Review of a minibinder against a bacterial RNA-binding protein

The binder covered an arginine-rich surface of a bacterial RNA-binding protein, formed by helices near the start of the target chain and the loops beside them. Everything said here about structures and binding came from computed predictions rather than measurement.

Target sequence: MRVDLLLKRLCILKSRTLAREACDRGKVFLNDKPARGSATVRSGDTIRLELGPRTLEIKTLMIPQGAVAKKNAPDYYDVIRDEREELD

Starting binder, 90 residues: GPSPEEINMAILEEELKEDEKFASDYKGEEGARKFAEDFVSENSGLLKAAFKSEAGLEAFLRKVDAAKGLPPEKKEALKEALREFYRANQ

The predicted pose of the binder on its target:
Amino acid sequence: MRVDLLLKRLCILKSRTLAREACDRGKVFLNDKPARGSATVRSGDTIRLELGPRTLEIKTLMIPQGAVAKKNAPDYYDVIRDEREELD
Amino acid sequence: GPSPEEINMAILEEELKEDEKFASDYKGEEGARKFAEDFVSENSGLLKAAFKSEAGLEAFLRKVDAAKGLPPEKKEALKEALREFYRANQ
Repeated sequence: MRVDLLLKRLCILKSRTLAREACDRGKVFLNDKPARGSATVRSGDTIRLELGPRTLEIKTLMIPQGAVAKKNAPDYYDVIRDEREELD
Repeated sequence: GPSPEEINMAILEEELKEDEKFASDYKGEEGARKFAEDFVSENSGLLKAAFKSEAGLEAFLRKVDAAKGLPPEKKEALKEALREFYRANQ
């Protein structure tokens, strides 16, 4: 599944367009390499997002085969880290 | 309210419209095949639910033909991938 769609379906980002923009700005990493929005994600891949002060890193468990309800989205990945840089 | 079949078809149409916005990422004949493969794999659960009969398949193939955001090469690749998916899931 394309990373831009995956981030939208797992409710990590609010839209596929925002996910694509994050990829274009070099804020999304697939297995530690900058990813285009069109990059293919497979089960077991690691995705890191650098969203301003927040760094979210996940390991995919399952690839969704359709829309995912927000309450079910956490079943599709493990959170490796979710850190927020403190800003004074 | 709408039947399950009508709901699934409406969701598929929305998914197709979303994929149309990113169709320019797919170039050439190989890109058209990849576009079709991506659509089917991304929506396989919904396609199984929507394509209980050949009538459901044919209804969605007509929506693909009517899609304004897809060039003919992507339309044909997508229709062929949908027919293959339907046949494989009988």

On the binder's first helix, E15 formed a salt bridge with target R9, D19 with target R16, and D25 with target R2 and R20, while F22 lay against target R16 and R20. On its second helix, residues 42 to 45 met target M1, L5, R9, Q65 and G66. Each variant was made from, and compared with, the best design so far, called the incumbent.

1. E to K at position 18 changed a first-helix residue that only grazed target R16. This form was predicted to grip the target much less tightly. It had no reliable pose, but a positive charge was probably unwelcome beside so basic a surface.

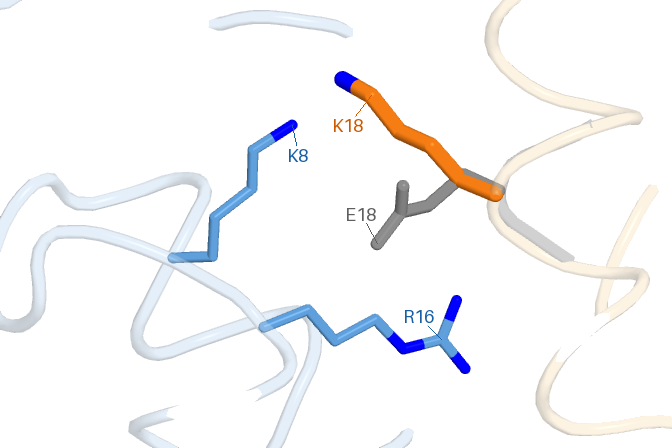
E to K at position 18, overlaid on the earlier pose, with the old side chain gray, the new one orange, and target K8 and R16 blue. Throughout, dashed lines are the polar contacts of just the one model drawn; only those that persist from model to model count as bonds in the text.

2. E to Q at position 18 put a neutral amide at the same spot near target R16. Predicted affinity turned out lower. The binder could not be placed with confidence, though the milder loss suggested that removing the negative charge cost less than reversing it.

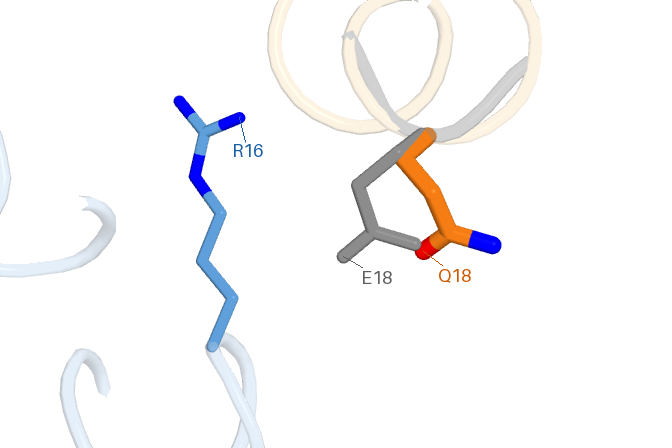
E to Q at position 18, overlaid on the earlier pose, with target R16.

3. D to E at position 25 lengthened the first-helix acid that bridged target R2 and R20, close to target D4. The mutation sharply lowered predicted affinity and left the pose uncertain. Since the charge was conserved, the extra length was the likely problem.

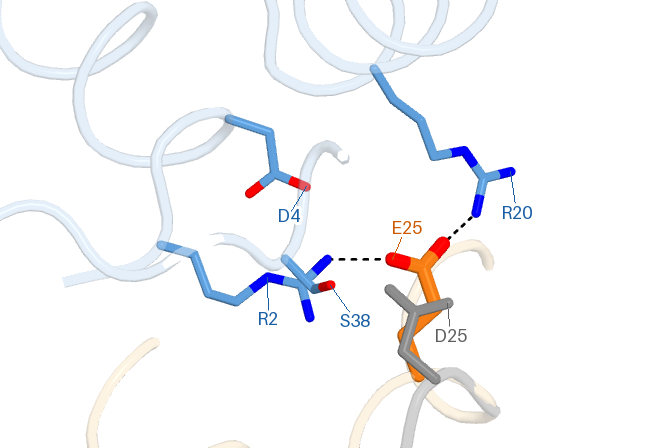
D to E at position 25, with target R2, D4, R20 and S38.

4. Y to F at position 26 came with L to M at position 46. The tyrosine, in a loop, had brushed target R2, and the leucine, in the second helix, target Q65. When the pair was modeled, the complex was destabilized. No dependable contacts emerged to explain the loss or divide it between them.

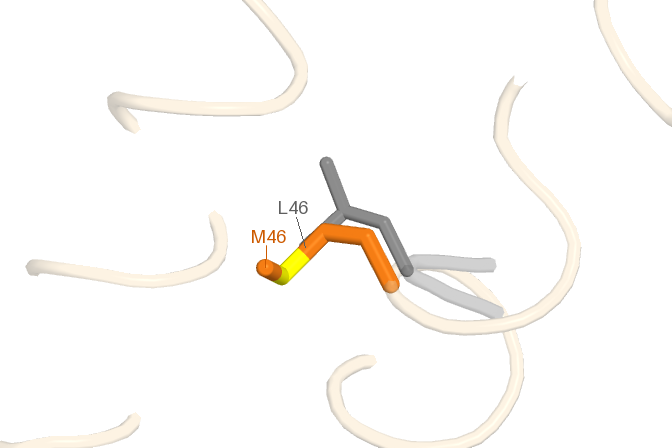
L to M at position 46, with no target residue near enough to draw.

5. F to D at position 22 replaced the first-helix ring lying on target R16 and R20 with a small acid. The binder was predicted to hold far more weakly, with no settled pose. Arginines offer flat groups and aliphatic stems to pack against, and opposite charge apparently could not replace that packing.

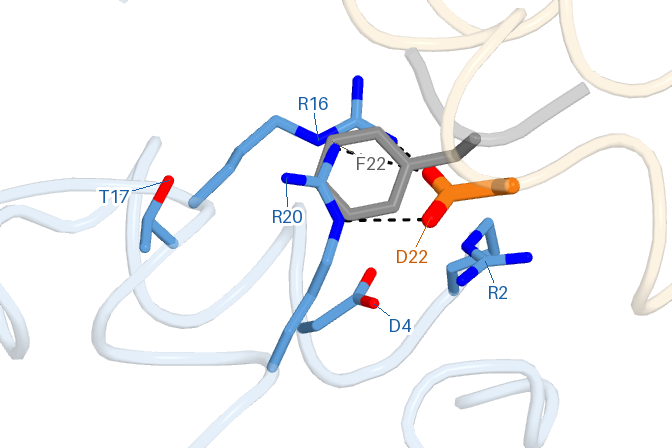
F to D at position 22, with target R2, D4, R16, T17 and R20.

6. D to N at position 19 neutralized the partner of target R16, while D to I at position 38 altered a second-helix residue in marginal contact with target R2. Computed affinity came out much lower, and the pose was unresolved. Losing two acids plausibly weakened attraction to the target, but neither mutation was tested alone.

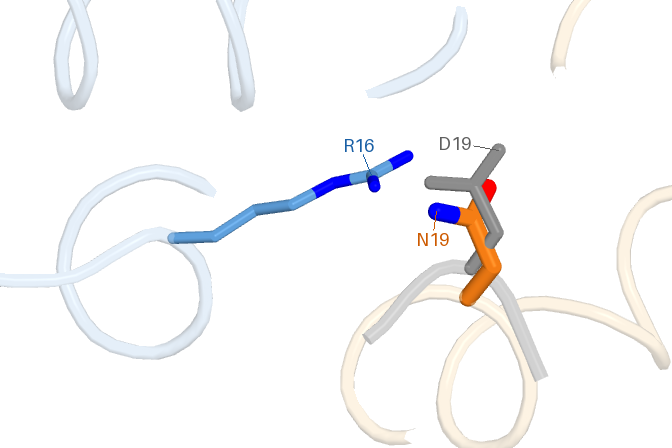
D to N at position 19, with target R16.

7. E to P at position 15 and F to M at position 22 replaced the acid paired with target R9 and the ring on target R16 and R20. Introducing both greatly reduced predicted affinity. No trustworthy pose resulted; the missing acid, the missing ring or proline's disruption of the helix could each have contributed.

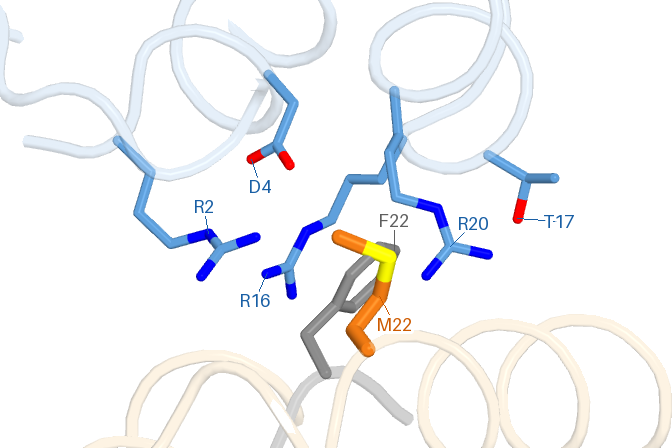
F to M at position 22, with target R2, D4, R16, T17 and R20.

8. F to W at position 22 enlarged the ring resting on target R16 and R20. The modeled complex was strongly destabilized, and its arrangement was uncertain. Aromatic character alone seemed insufficient, with phenylalanine's size and shape probably mattering too.

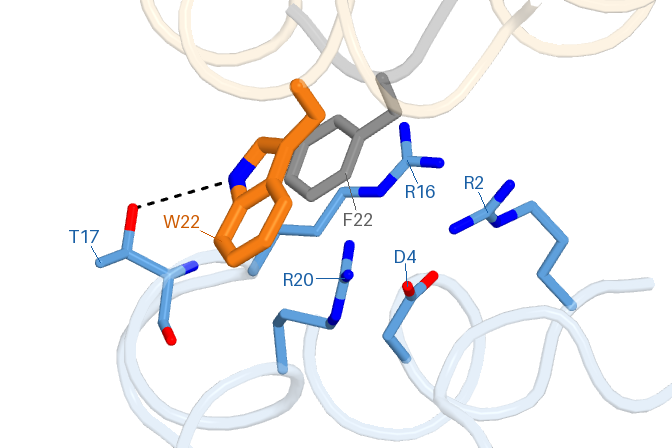
F to W at position 22, with target R2, D4, R16, T17 and R20.

9. Y to F at position 26, now alone, took the hydroxyl from the loop residue skimming target R2. The predicted grip was much weaker, with no reliable pose. So light a contact did not explain the loss, although a polar role for the hydroxyl was possible.

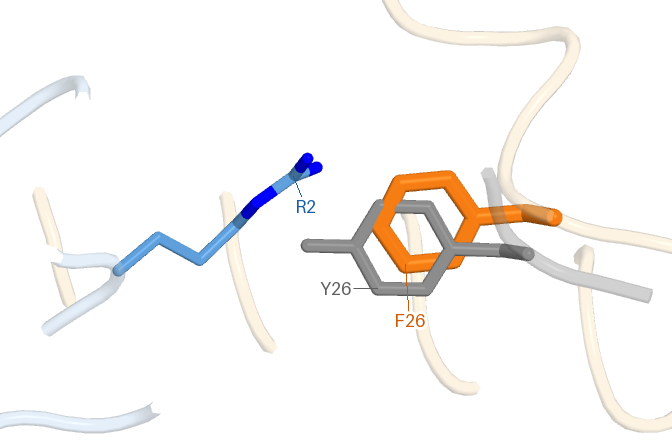
Y to F at position 26, with target R2.

10. E to A at position 42 shortened a second-helix residue that lay against target M1 and L5 and made backbone hydrogen bonds to target R9 and G66. Predicted affinity turned out higher, and this became the incumbent. A42 gave up the packing but kept both bonds, suggesting that the backbone did the useful work and that a charged side chain sat poorly against hydrophobic neighbors.

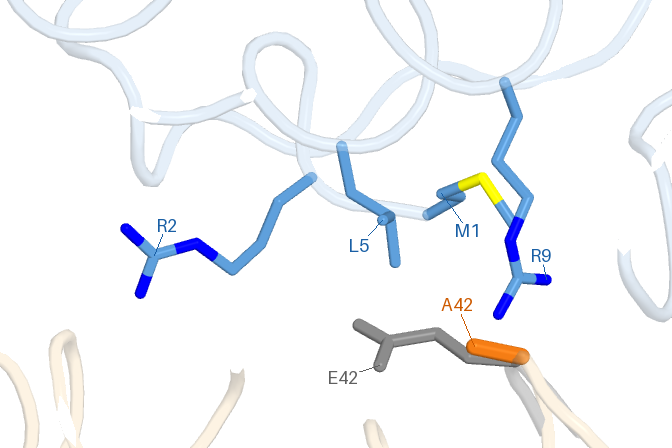
E to A at position 42, with target M1, R2, L5 and R9.

11. D to Y at position 25 exchanged the acid bridging target R2 and R20 for a large neutral ring. This cut predicted affinity steeply. The binder had no clear placement, and both added bulk and lost charge may have been responsible.

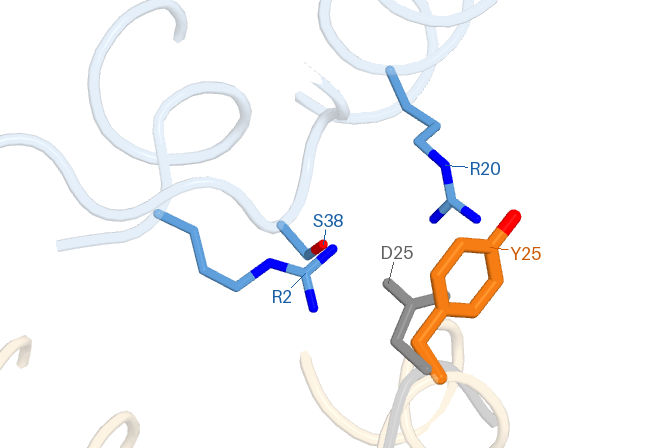
D to Y at position 25, overlaid on the earlier pose, with target R2, R20 and S38.

12. E to Q at position 15 neutralized the partner of target R9, and F to L at position 22 removed the ring from target R16 and R20. In the model, the complex was greatly destabilized and lacked a dependable pose. Either the lost salt bridge or the altered packing could have accounted for this.

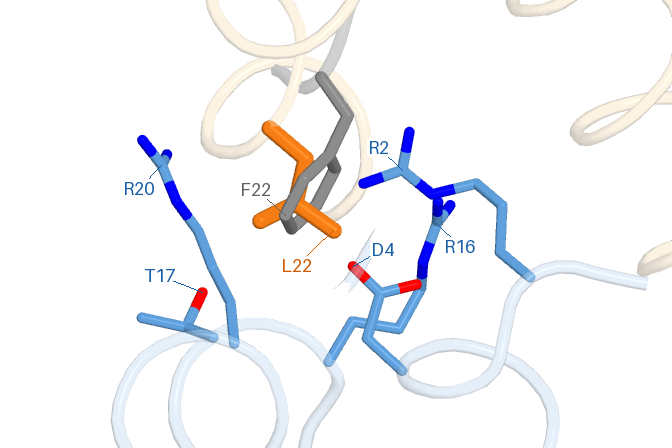
F to L at position 22, with target R2, D4, R16, T17 and R20.

13. S to A at position 44 and L to A at position 46 changed the second helix beside target Q65. The serine had shared a backbone hydrogen bond with that residue, while the leucine had scarcely reached it. This form was predicted to grip more tightly, and both mutations were carried forward. A44 kept the bond and also nestled against target Q65, while A46 had no steady contact. Closer packing or alanine's preference for helices may have helped, but neither mutation was isolated.

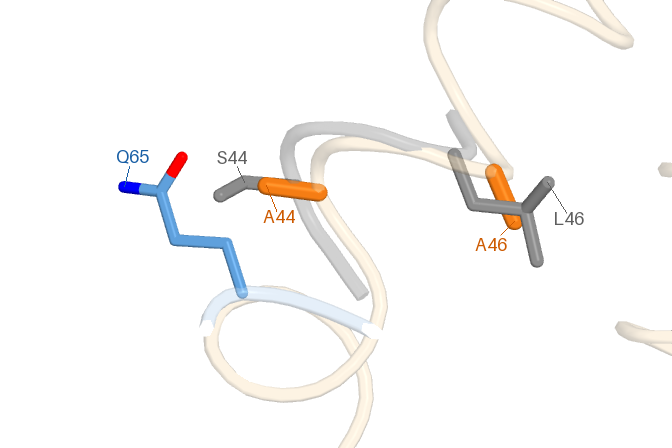
S to A at position 44 and L to A at position 46, with target Q65.

14. I to F at position 11 altered a first-helix residue with no consistent target contact. Predicted affinity proved much higher, making this the incumbent. F11 packed against target R9, G66 and A67, and binder A46 gained a backbone hydrogen bond with target Q65. The ring probably reached a surface that isoleucine could not, and may have steadied the target loop against the second helix.

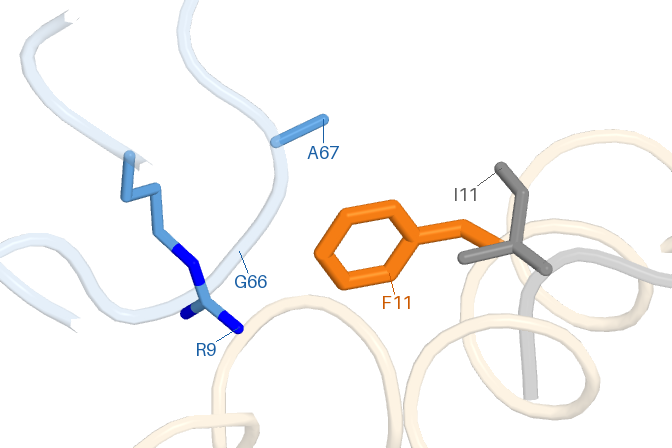
I to F at position 11, with target R9, G66 and A67.

15. E to R at position 18 reversed the charge at the fringe of target R16. The mutation lowered computed affinity substantially. Binder R18 sat close to target K8, pointing to repulsion between like charges.

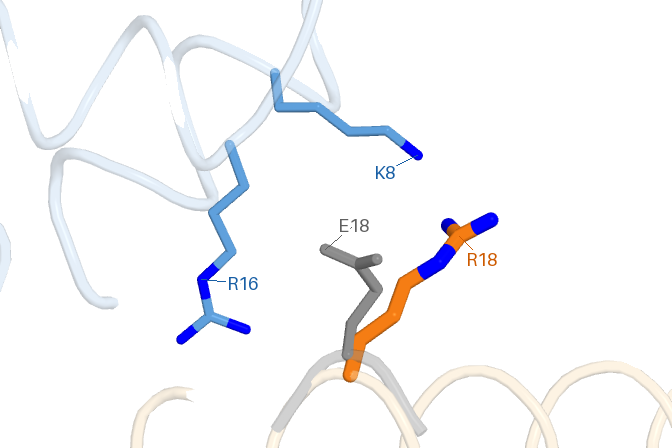
E to R at position 18, with target K8 and R16.

16. E to W at position 18 put a large ring where glutamate had grazed target R16. When it was modeled, the complex was destabilized. W18 did pack against target R16, but that contact apparently failed to repay the lost negative charge.

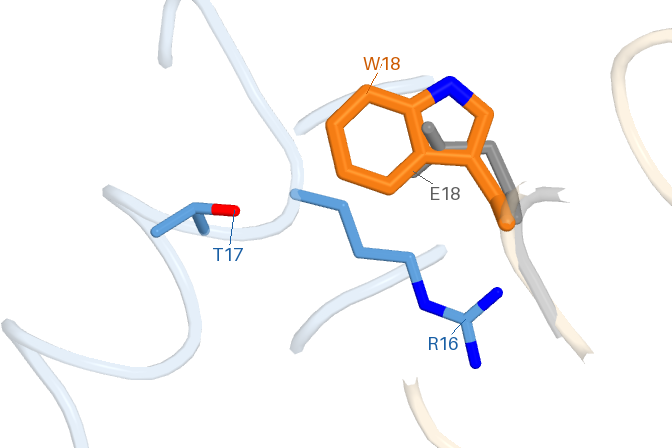
E to W at position 18, with target R16 and T17.

17. E to K at position 18, beside target R16, was repeated on the current incumbent. The predicted hold was again far weaker. Binder K18 lay near target K8, supporting repulsion as the cause. Elsewhere, binder Y26 gained packing with target R2 and binder K34 a hydrogen bond to target T40, while binder A46 lost its bond to target Q65.

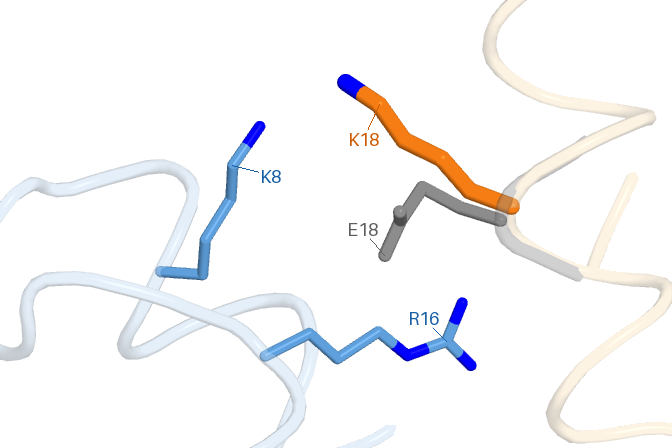
E to K at position 18, with target K8 and R16.

18. D to S at position 25 replaced the acid bridging target R2 and R20 with a small polar residue. Expected affinity came out lower. S25 made a hydrogen bond to target R2 in place of the salt bridges. The loss was milder than with glutamate or tyrosine, suggesting a preference for short side chains, although those were tried on earlier incumbents.

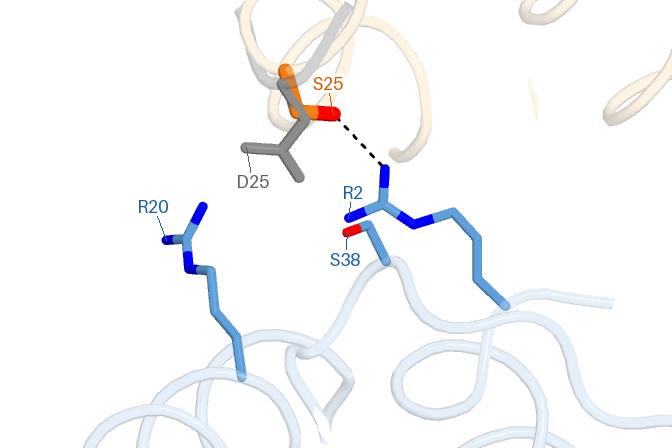
D to S at position 25, with target R2, R20 and S38.

The best design was variant 14, which carried I to F at position 11, E to A at position 42, S to A at position 44 and L to A at position 46. It was predicted to bind far better than the start, through a confidently modeled interface.

Final binder: GPSPEEINMAFLEEELKEDEKFASDYKGEEGARKFAEDFVSANAGALKAAFKSEAGLEAFLRKVDAAKGLPPEKKEALKEALREFYRANQ

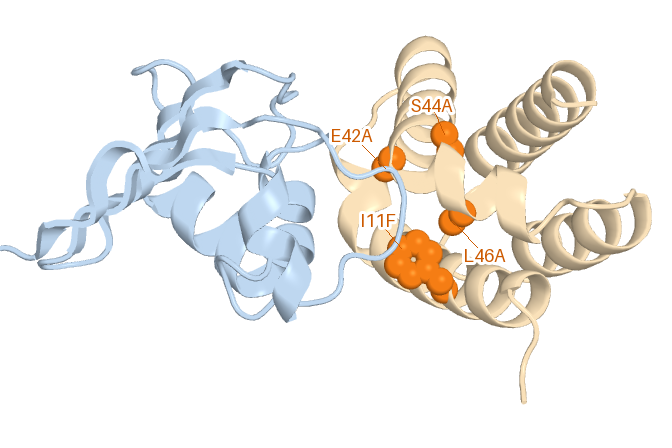
The whole final complex, with the target pale blue, the binder pale orange and side chains that differ from the start as orange spheres.

Overall, the predictions favored a binder that met the target's arginines with both acids and rings. The acids were E15 for target R9, D19 for target R16 and the short D25 for target R2 and R20, though the first two were changed only in combination with other mutations. Phenylalanine was preferred at position 11, against target R9, G66 and A67, and at position 22, against target R16 and R20. Binder Y26, which hydrogen bonded to target R2 in the final model, and E18 were worth keeping despite their faint initial contacts.

On the second helix, the predictions favored small residues making backbone hydrogen bonds: A42 to target R9, alongside a hydrogen bond from binder N43, and A44, G45 and A46 to target Q65. They disfavored neutral and especially positive residues at binder position 18, larger or uncharged residues at 25, loss of the hydroxyl at 26, and aspartate or tryptophan at 22.